# Shaping a Helical Minibinder for a Copper(I)-Binding Protein

Our target is a copper(I)-binding protein, with this sequence: MRRPAAAAAVLASVTVLAACSSSNASSSPDASSPDEAAQGRPRLSVSGAYVPEPPLADLAAGYLTIANTGTKADRLTSVTSDIAAEVAMHRTTSDGAMKHEKELPVPAAGRLTLRVGGLHLMLMDLKRRPRTGDTVTFVLHFAASAPISVKAPVKPATYRPDQ

We start from an 88-residue minibinder: DDDDDERRRRRRRLRRIREEMERRFRAFREEYADTFSPEQLNVIKEYFEFVFDRFKNADDLNEQGIQNAIDQIFTFFNNKFHKRDDDD

Co-folded model of the target and the binder:
Amino acid sequence: MRRPAAAAAVLASVTVLAACSSSNASSSPDASSPDEAAQGRPRLSVSGAYVPEPPLADLAAGYLTIANTGTKADRLTSVTSDIAAEVAMHRTTSDGAMKHEKELPVPAAGRLTLRVGGLHLMLMDLKRRPRTGDTVTFVLHFAASAPISVKAPVKPATYRPDQ
Amino acid sequence: DDDDDERRRRRRRLRRIREEMERRFRAFREEYADTFSPEQLNVIKEYFEFVFDRFKNADDLNEQGIQNAIDQIFTFFNNKFHKRDDDD
């Protein structure tokens, strides 16, 4: 009578074969599978960030695009910047007025685009006046993703991104 | 009550300030229609809206401050667009 009757080896052998074929590949659908988690979440990247050189010393606009290649939507919930005491998200309405947006959706398999005449960042109470050639840092905060830090070049006030 | 009356007076002032800002933008657009593209005029209008949004949230409304900011915006863009476009 031996502890090797626990012939865990035999049990382990059966487990290894069965486990390889059946259980682990399929039975743990949750956090253990990186591929499944990656497919079931937002996958965000930021491009085209810039700040036009402002005509005023204390107020500037900011623009960028957030792409989401993931299968789940996210939301941009806030933005901070190294040069501003406050950053707000606004939408220009069809009549030209501005509306504060508490958060902005980043659709699954889609993008959120901030551009002149549409959605934008408003940088308020600037700590320094941005000038062409400077760099501004934005930190973007999301409901379902880690924050993203991006460096935005300051462009001439007349700058038009490629259409 | 007193708070309601103050809010109504504030709204009337804000409406007047906005109407003047819009009048000045329309006059600028008419005067410079051959100078600025519609897109450039939209950029200028967006800065007008930024200025108004800041002032509507301030404790003390400063009507002269808004008009001065509009003057700065006009001057800034005239200098940038005219220098960039040598042709009228």

All structures and binding outcomes here are computed estimates that only experiments could confirm.

The binder meets the target with two helices. On helix 2, E46 hydrogen-bonds to target Y63 and the G117 backbone, F50 rests against target L59, M98 and M122, and R54 forms a salt bridge with target D58. Helix 3 lays I73, F76, F77 and F81 across the target's loops around P55 and A157. Each step mutates the parent sequence, the best design so far, and is judged against it.

## Around target L56

Q: Binder R18 grazes target A97, and binder A69 grazes target L56. What do R18K and A69I do?

A: The variant ranks far lower, and the model cannot place it reliably. Such faint original contacts do not explain the drop.

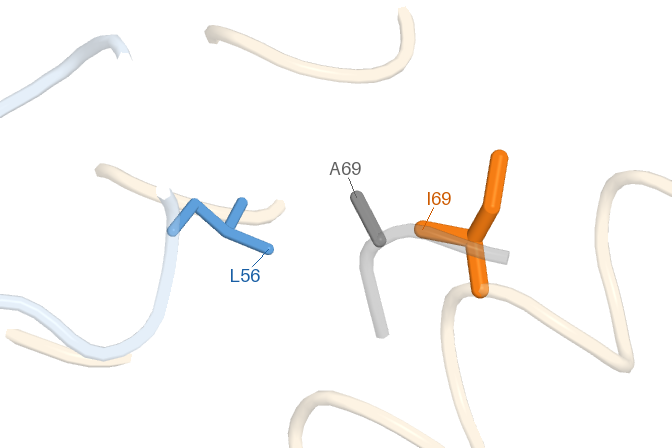
A69I beside target L56, with the old side chain gray, the new one orange and target residues blue. Dashes in these pictures mark polar contacts in a single prediction; a bond that most other predictions lack is treated as absent in the text.

Q: Binder V51 only brushes target L56, and I66 has no lasting contact. What about V51A with I66A?

A: This pair is favored by the calculation and becomes the parent sequence. Neither alanine holds the target, but binder Q40 gains contact with target T158, including a backbone hydrogen bond. Smaller side chains may let the helices settle differently.

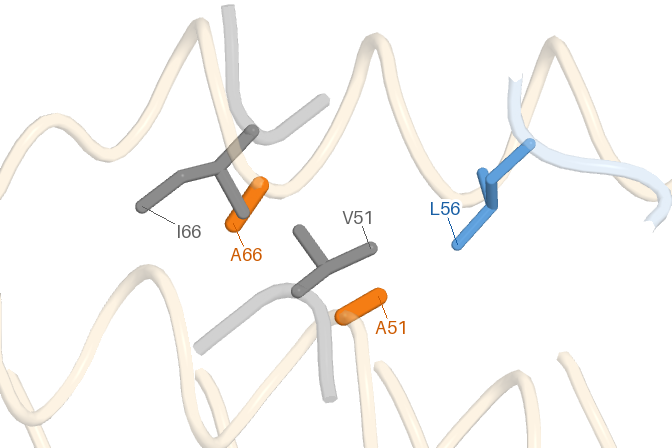
V51A and I66A near target L56.

## The target's loops and D58

Q: That same Q40 also touches target R160, while binder Y47 lies against target P54 and P55. How do Q40M and Y47R fare?

A: They are predicted to bind far worse, with no dependable pose. Methionine cannot replace the glutamine's hydrogen bond, and arginine puts charge against nonpolar prolines; either could matter.

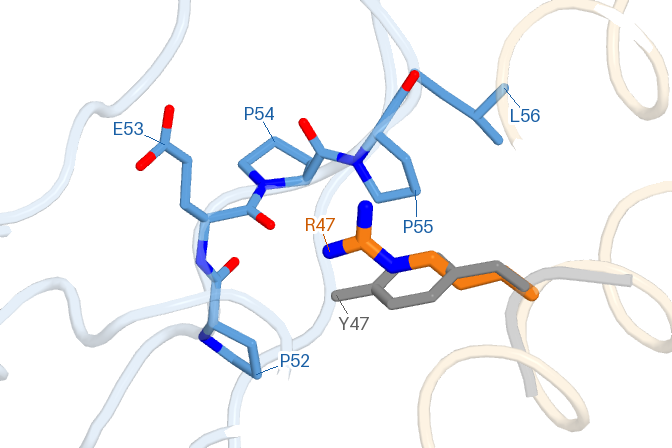
Y47R, laid onto the parent's pose, beside target P54, P55 and L56.

Q: Binder R18 now stays clear of the target, while R54 pairs with target D58. What follows from R18L and R54Q?

A: The result is far inferior by the score, and its placement is uncertain. Neutral glutamine cannot form the salt bridge, a plausible cause, although R18L could also disturb the binder itself.

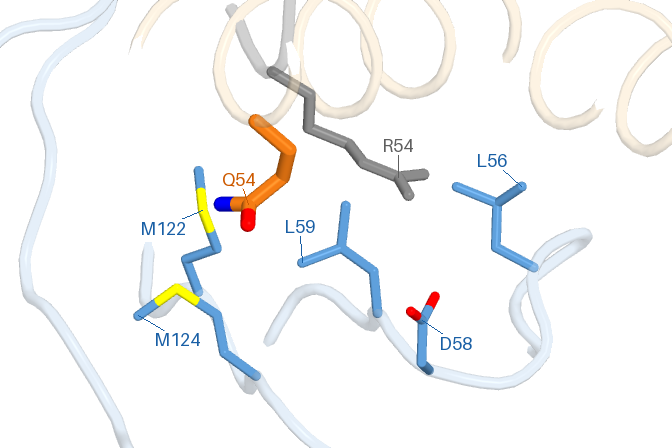
R54Q near target D58 and L59.

Q: Binder R54 and K80 form salt bridges with target D58 and E53, respectively. Suppose we make R54N and K80N?

A: The design ranks worse. N54 touches target L59, N80 loses contact, and binder Q40 gives up its hydrogen bond. The lost charge pairs probably outweigh small contact gains elsewhere.

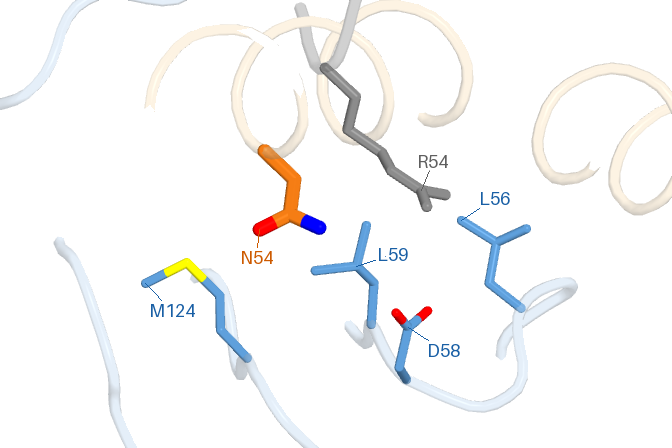
R54N near target D58 and L59.

## The strand face around H90 and Y63

Q: Binder D53 skims target M98, and A69 still skims target L56. What happens with D53Y and A69E?

A: The calculation favors them, and both carry forward. Y53 hydrogen-bonds to target H90 and covers M98 and M122, whose flexible, nonpolar side chains suit an aromatic ring. E69 leans on target L56 but approaches the like-charged D58. The tyrosine looks the likelier contributor, though neither mutation is tested alone.

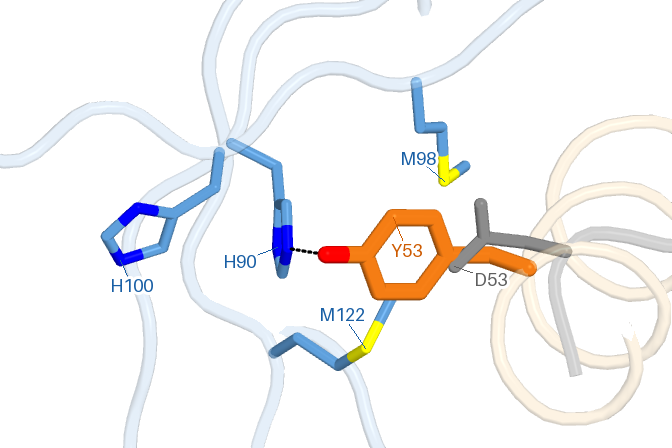
D53Y among target H90, M98 and M122.

Q: Binder E46 hydrogen-bonds to target Y63, T92, H120 and the G117 backbone, while K56 just reaches target M98. Where do E46V and K56V leave us?

A: The ranking is about level, so the parent sequence stays. V46 touches target H120, and V56 sits apart from the target. The glutamate's bonds may only repay the cost of taking a charge out of water.

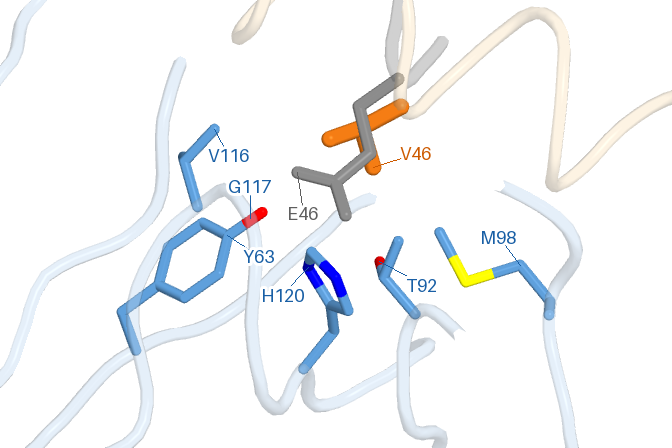
E46V near target Y63, T92, G117 and H120.

## The aromatic contacts

Q: Binder S37 brushes target R160, and F76 spans target E53, P55 and A157. What is the effect of S37A and F76L?

A: Together they are strongly disfavored by the calculation. A37 contacts R160, but L76 keeps only P55, and binder F77 loses target T158. Leucine probably cannot cover these loops as a broad ring does.

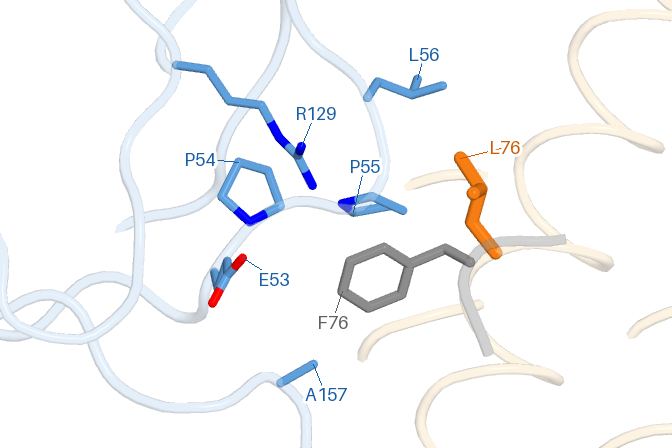
F76L near target E53, P55 and A157.

Q: With binder Y53 on target H90 and the methionines, and F76 on the P55 loop, what do Y53V and F76N bring?

A: Predicted binding is far worse, and no trustworthy pose emerges. Both rings disappear at once. A small polar residue at 76 seems poorly suited to proline and alanine, but we cannot divide the blame.

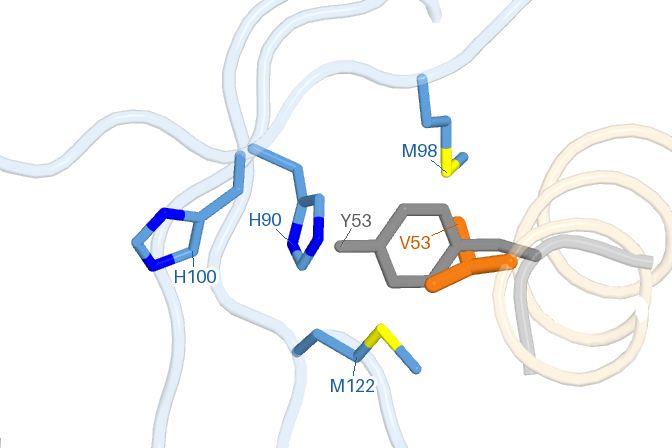
Y53V near target H90, M98 and M122.

Q: Binder F50 nestles among target L59, A61, M98, H120 and M122. What if F50A accompanies F76L, at the P55 loop?

A: This variant ranks far lower, without a reliable placement. Alanine would leave the nonpolar patch largely uncovered, although F76L has already appeared in a large drop and could account for this one.

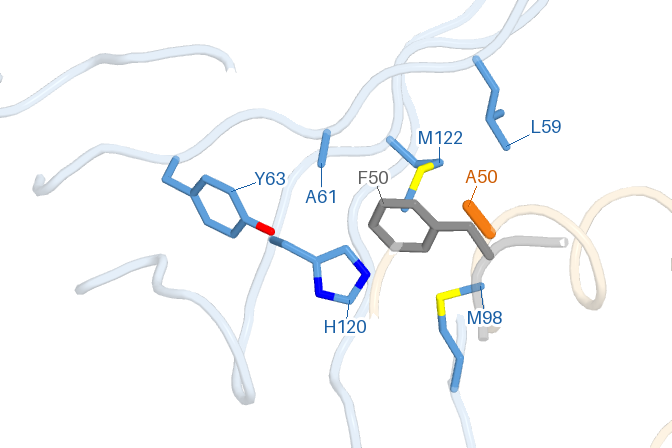
F50A among target L59, A61, M98 and M122.

Q: Binder R54 reaches target D58 and L59, and F77 covers target P55, A157 and T158. How does R54L with F77I compare?

A: It is far inferior by the score, and the model finds no convincing arrangement. Losing either the charge pair or the flat ring could explain that.

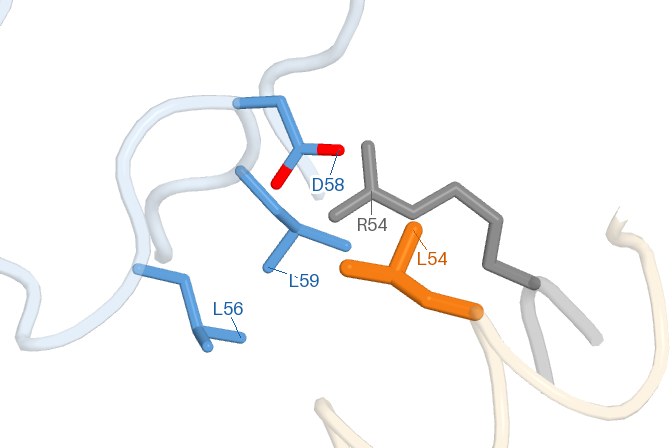
R54L near target L56, D58 and L59.

## Helix 2 along the methionine patch

Q: Binder Y47 touches target P55 and hydrogen-bonds to the A157 backbone, while F50 occupies the patch by target L59 and M98. What comes of Y47N and F50M?

A: The pair ranks higher and becomes the parent sequence. N47 retains P55 without the hydrogen bond. M50 keeps most of the ring's neighbors, trading target H120 for A60. Slimmer side chains may seat the helix more comfortably, though the credit could belong to either.

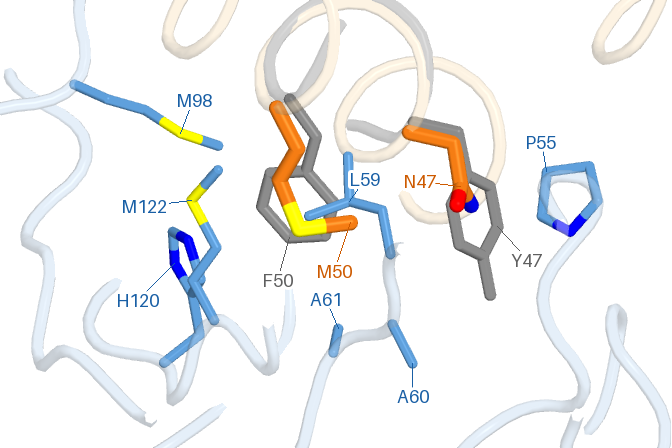
F50M and Y47N near target P55, L59, M98 and M122.

Q: Binder S37 remains at the fringe of target R160, and Y53 holds target H90, M98 and M122. What do S37Y and Y53N change?

A: The score is essentially unchanged, and we keep the parent sequence. Y37 rests on R160, while N53 only grazes the tyrosine's former partners. Either a gain offsets a loss, or Y53 matters less than its contacts suggest.

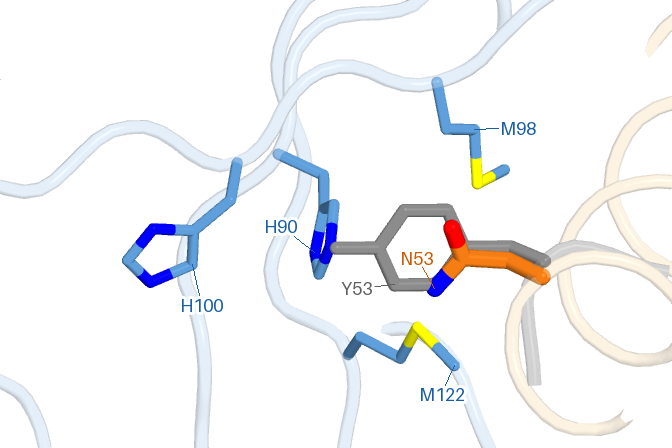
Y53N near target H90, M98 and M122.

Q: Binder M50 meets target L59, A60, A61, M98 and M122. What does M50L do alone?

A: It is predicted to bind better, and we keep it. L50 retains these neighbors except A60. Binder V43 and I44 gain target T158 and E39 gains R160, while F76 loses P54. Leucine is nonpolar but less flexible than methionine, so it may fill the patch while seating the helix better.

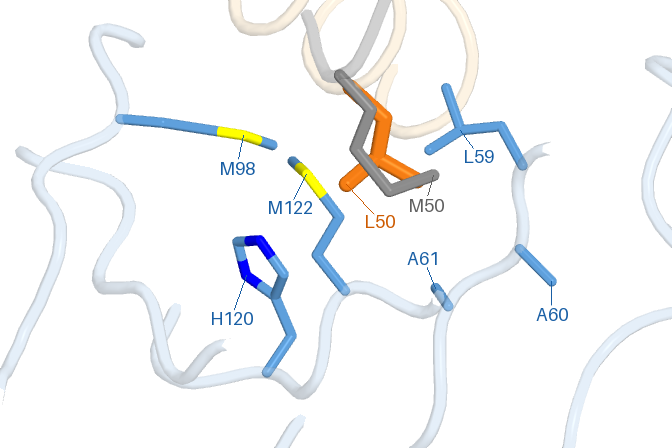
M50L among target L59, A61, M98 and M122.

## Away from the contact surface

Q: Binder Q67, on helix 3, has no regular partner on the target. Does Q67R matter?

A: It ranks about the same and is not carried forward. Arginine finds no partner either, which probably explains the indifference.

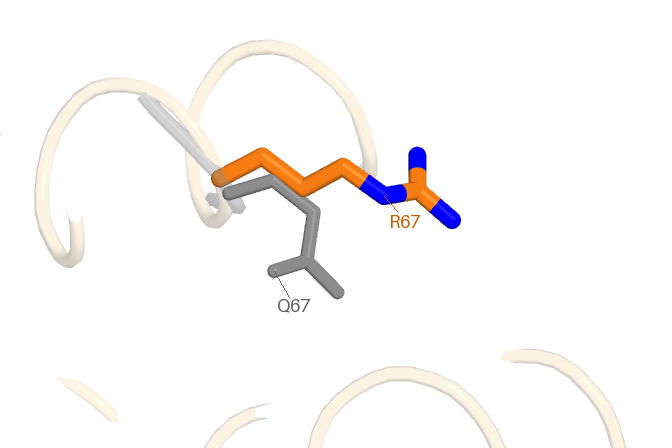
Q67R, with no target residue close enough to draw.

Q: Binder K45 and G65 also make no sustained contact. What about K45Q and G65R?

A: This design ranks lower and is set aside. Neither new residue engages the target, so the contacts offer no explanation.

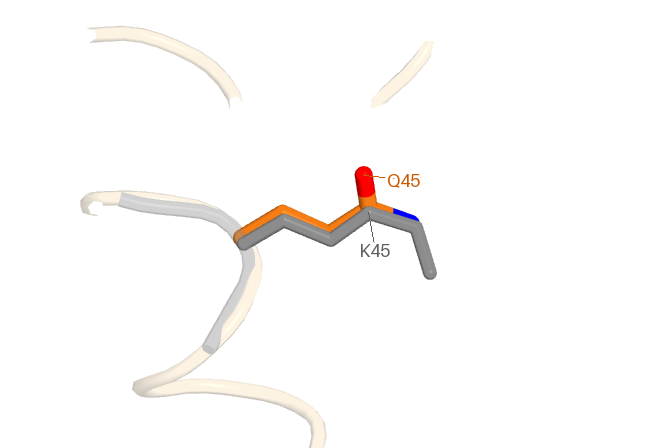
K45Q, with no target residue close enough to draw.

## What the target wants

The best design overall carries Y47N, F50L, V51A, D53Y, I66A and A69E: DDDDDERRRRRRRLRRIREEMERRFRAFREEYADTFSPEQLNVIKENFELAFYRFKNADDLNEQGAQNEIDQIFTFFNNKFHKRDDDD

It ranks far higher than the start, and its modelled interface is confident.

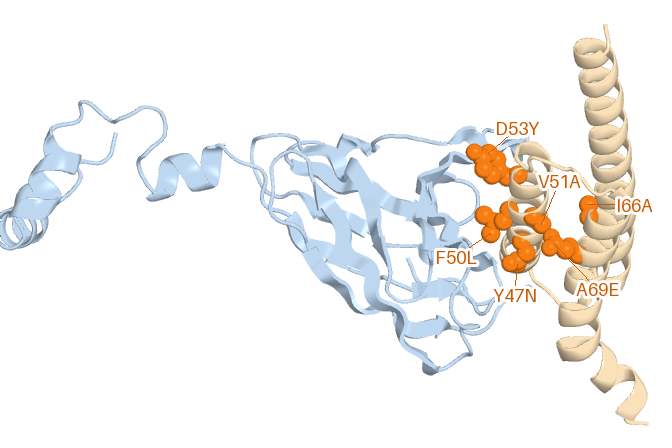
The final complex, target pale blue and binder pale orange, with side chains that differ from the start as orange spheres.

The predictions favor a medium-sized nonpolar residue at binder position 50, against target L59, A61, M98 and M122. Leucine there has the cleanest evidence, coming from a single mutation. They also favor keeping phenylalanines at 76 and 77 over target P55 and A157, and arginine at 54 opposite target D58, though these lessons come from paired mutations.

The polar contacts of binder E46 and Y53 look more negotiable. Position 47 accepts asparagine, and alanines at 51 and 66 are favored together. The calculations argue against shrinking the helix 3 rings or neutralizing R54, and suggest caution over alanine at 50 or arginine at 47.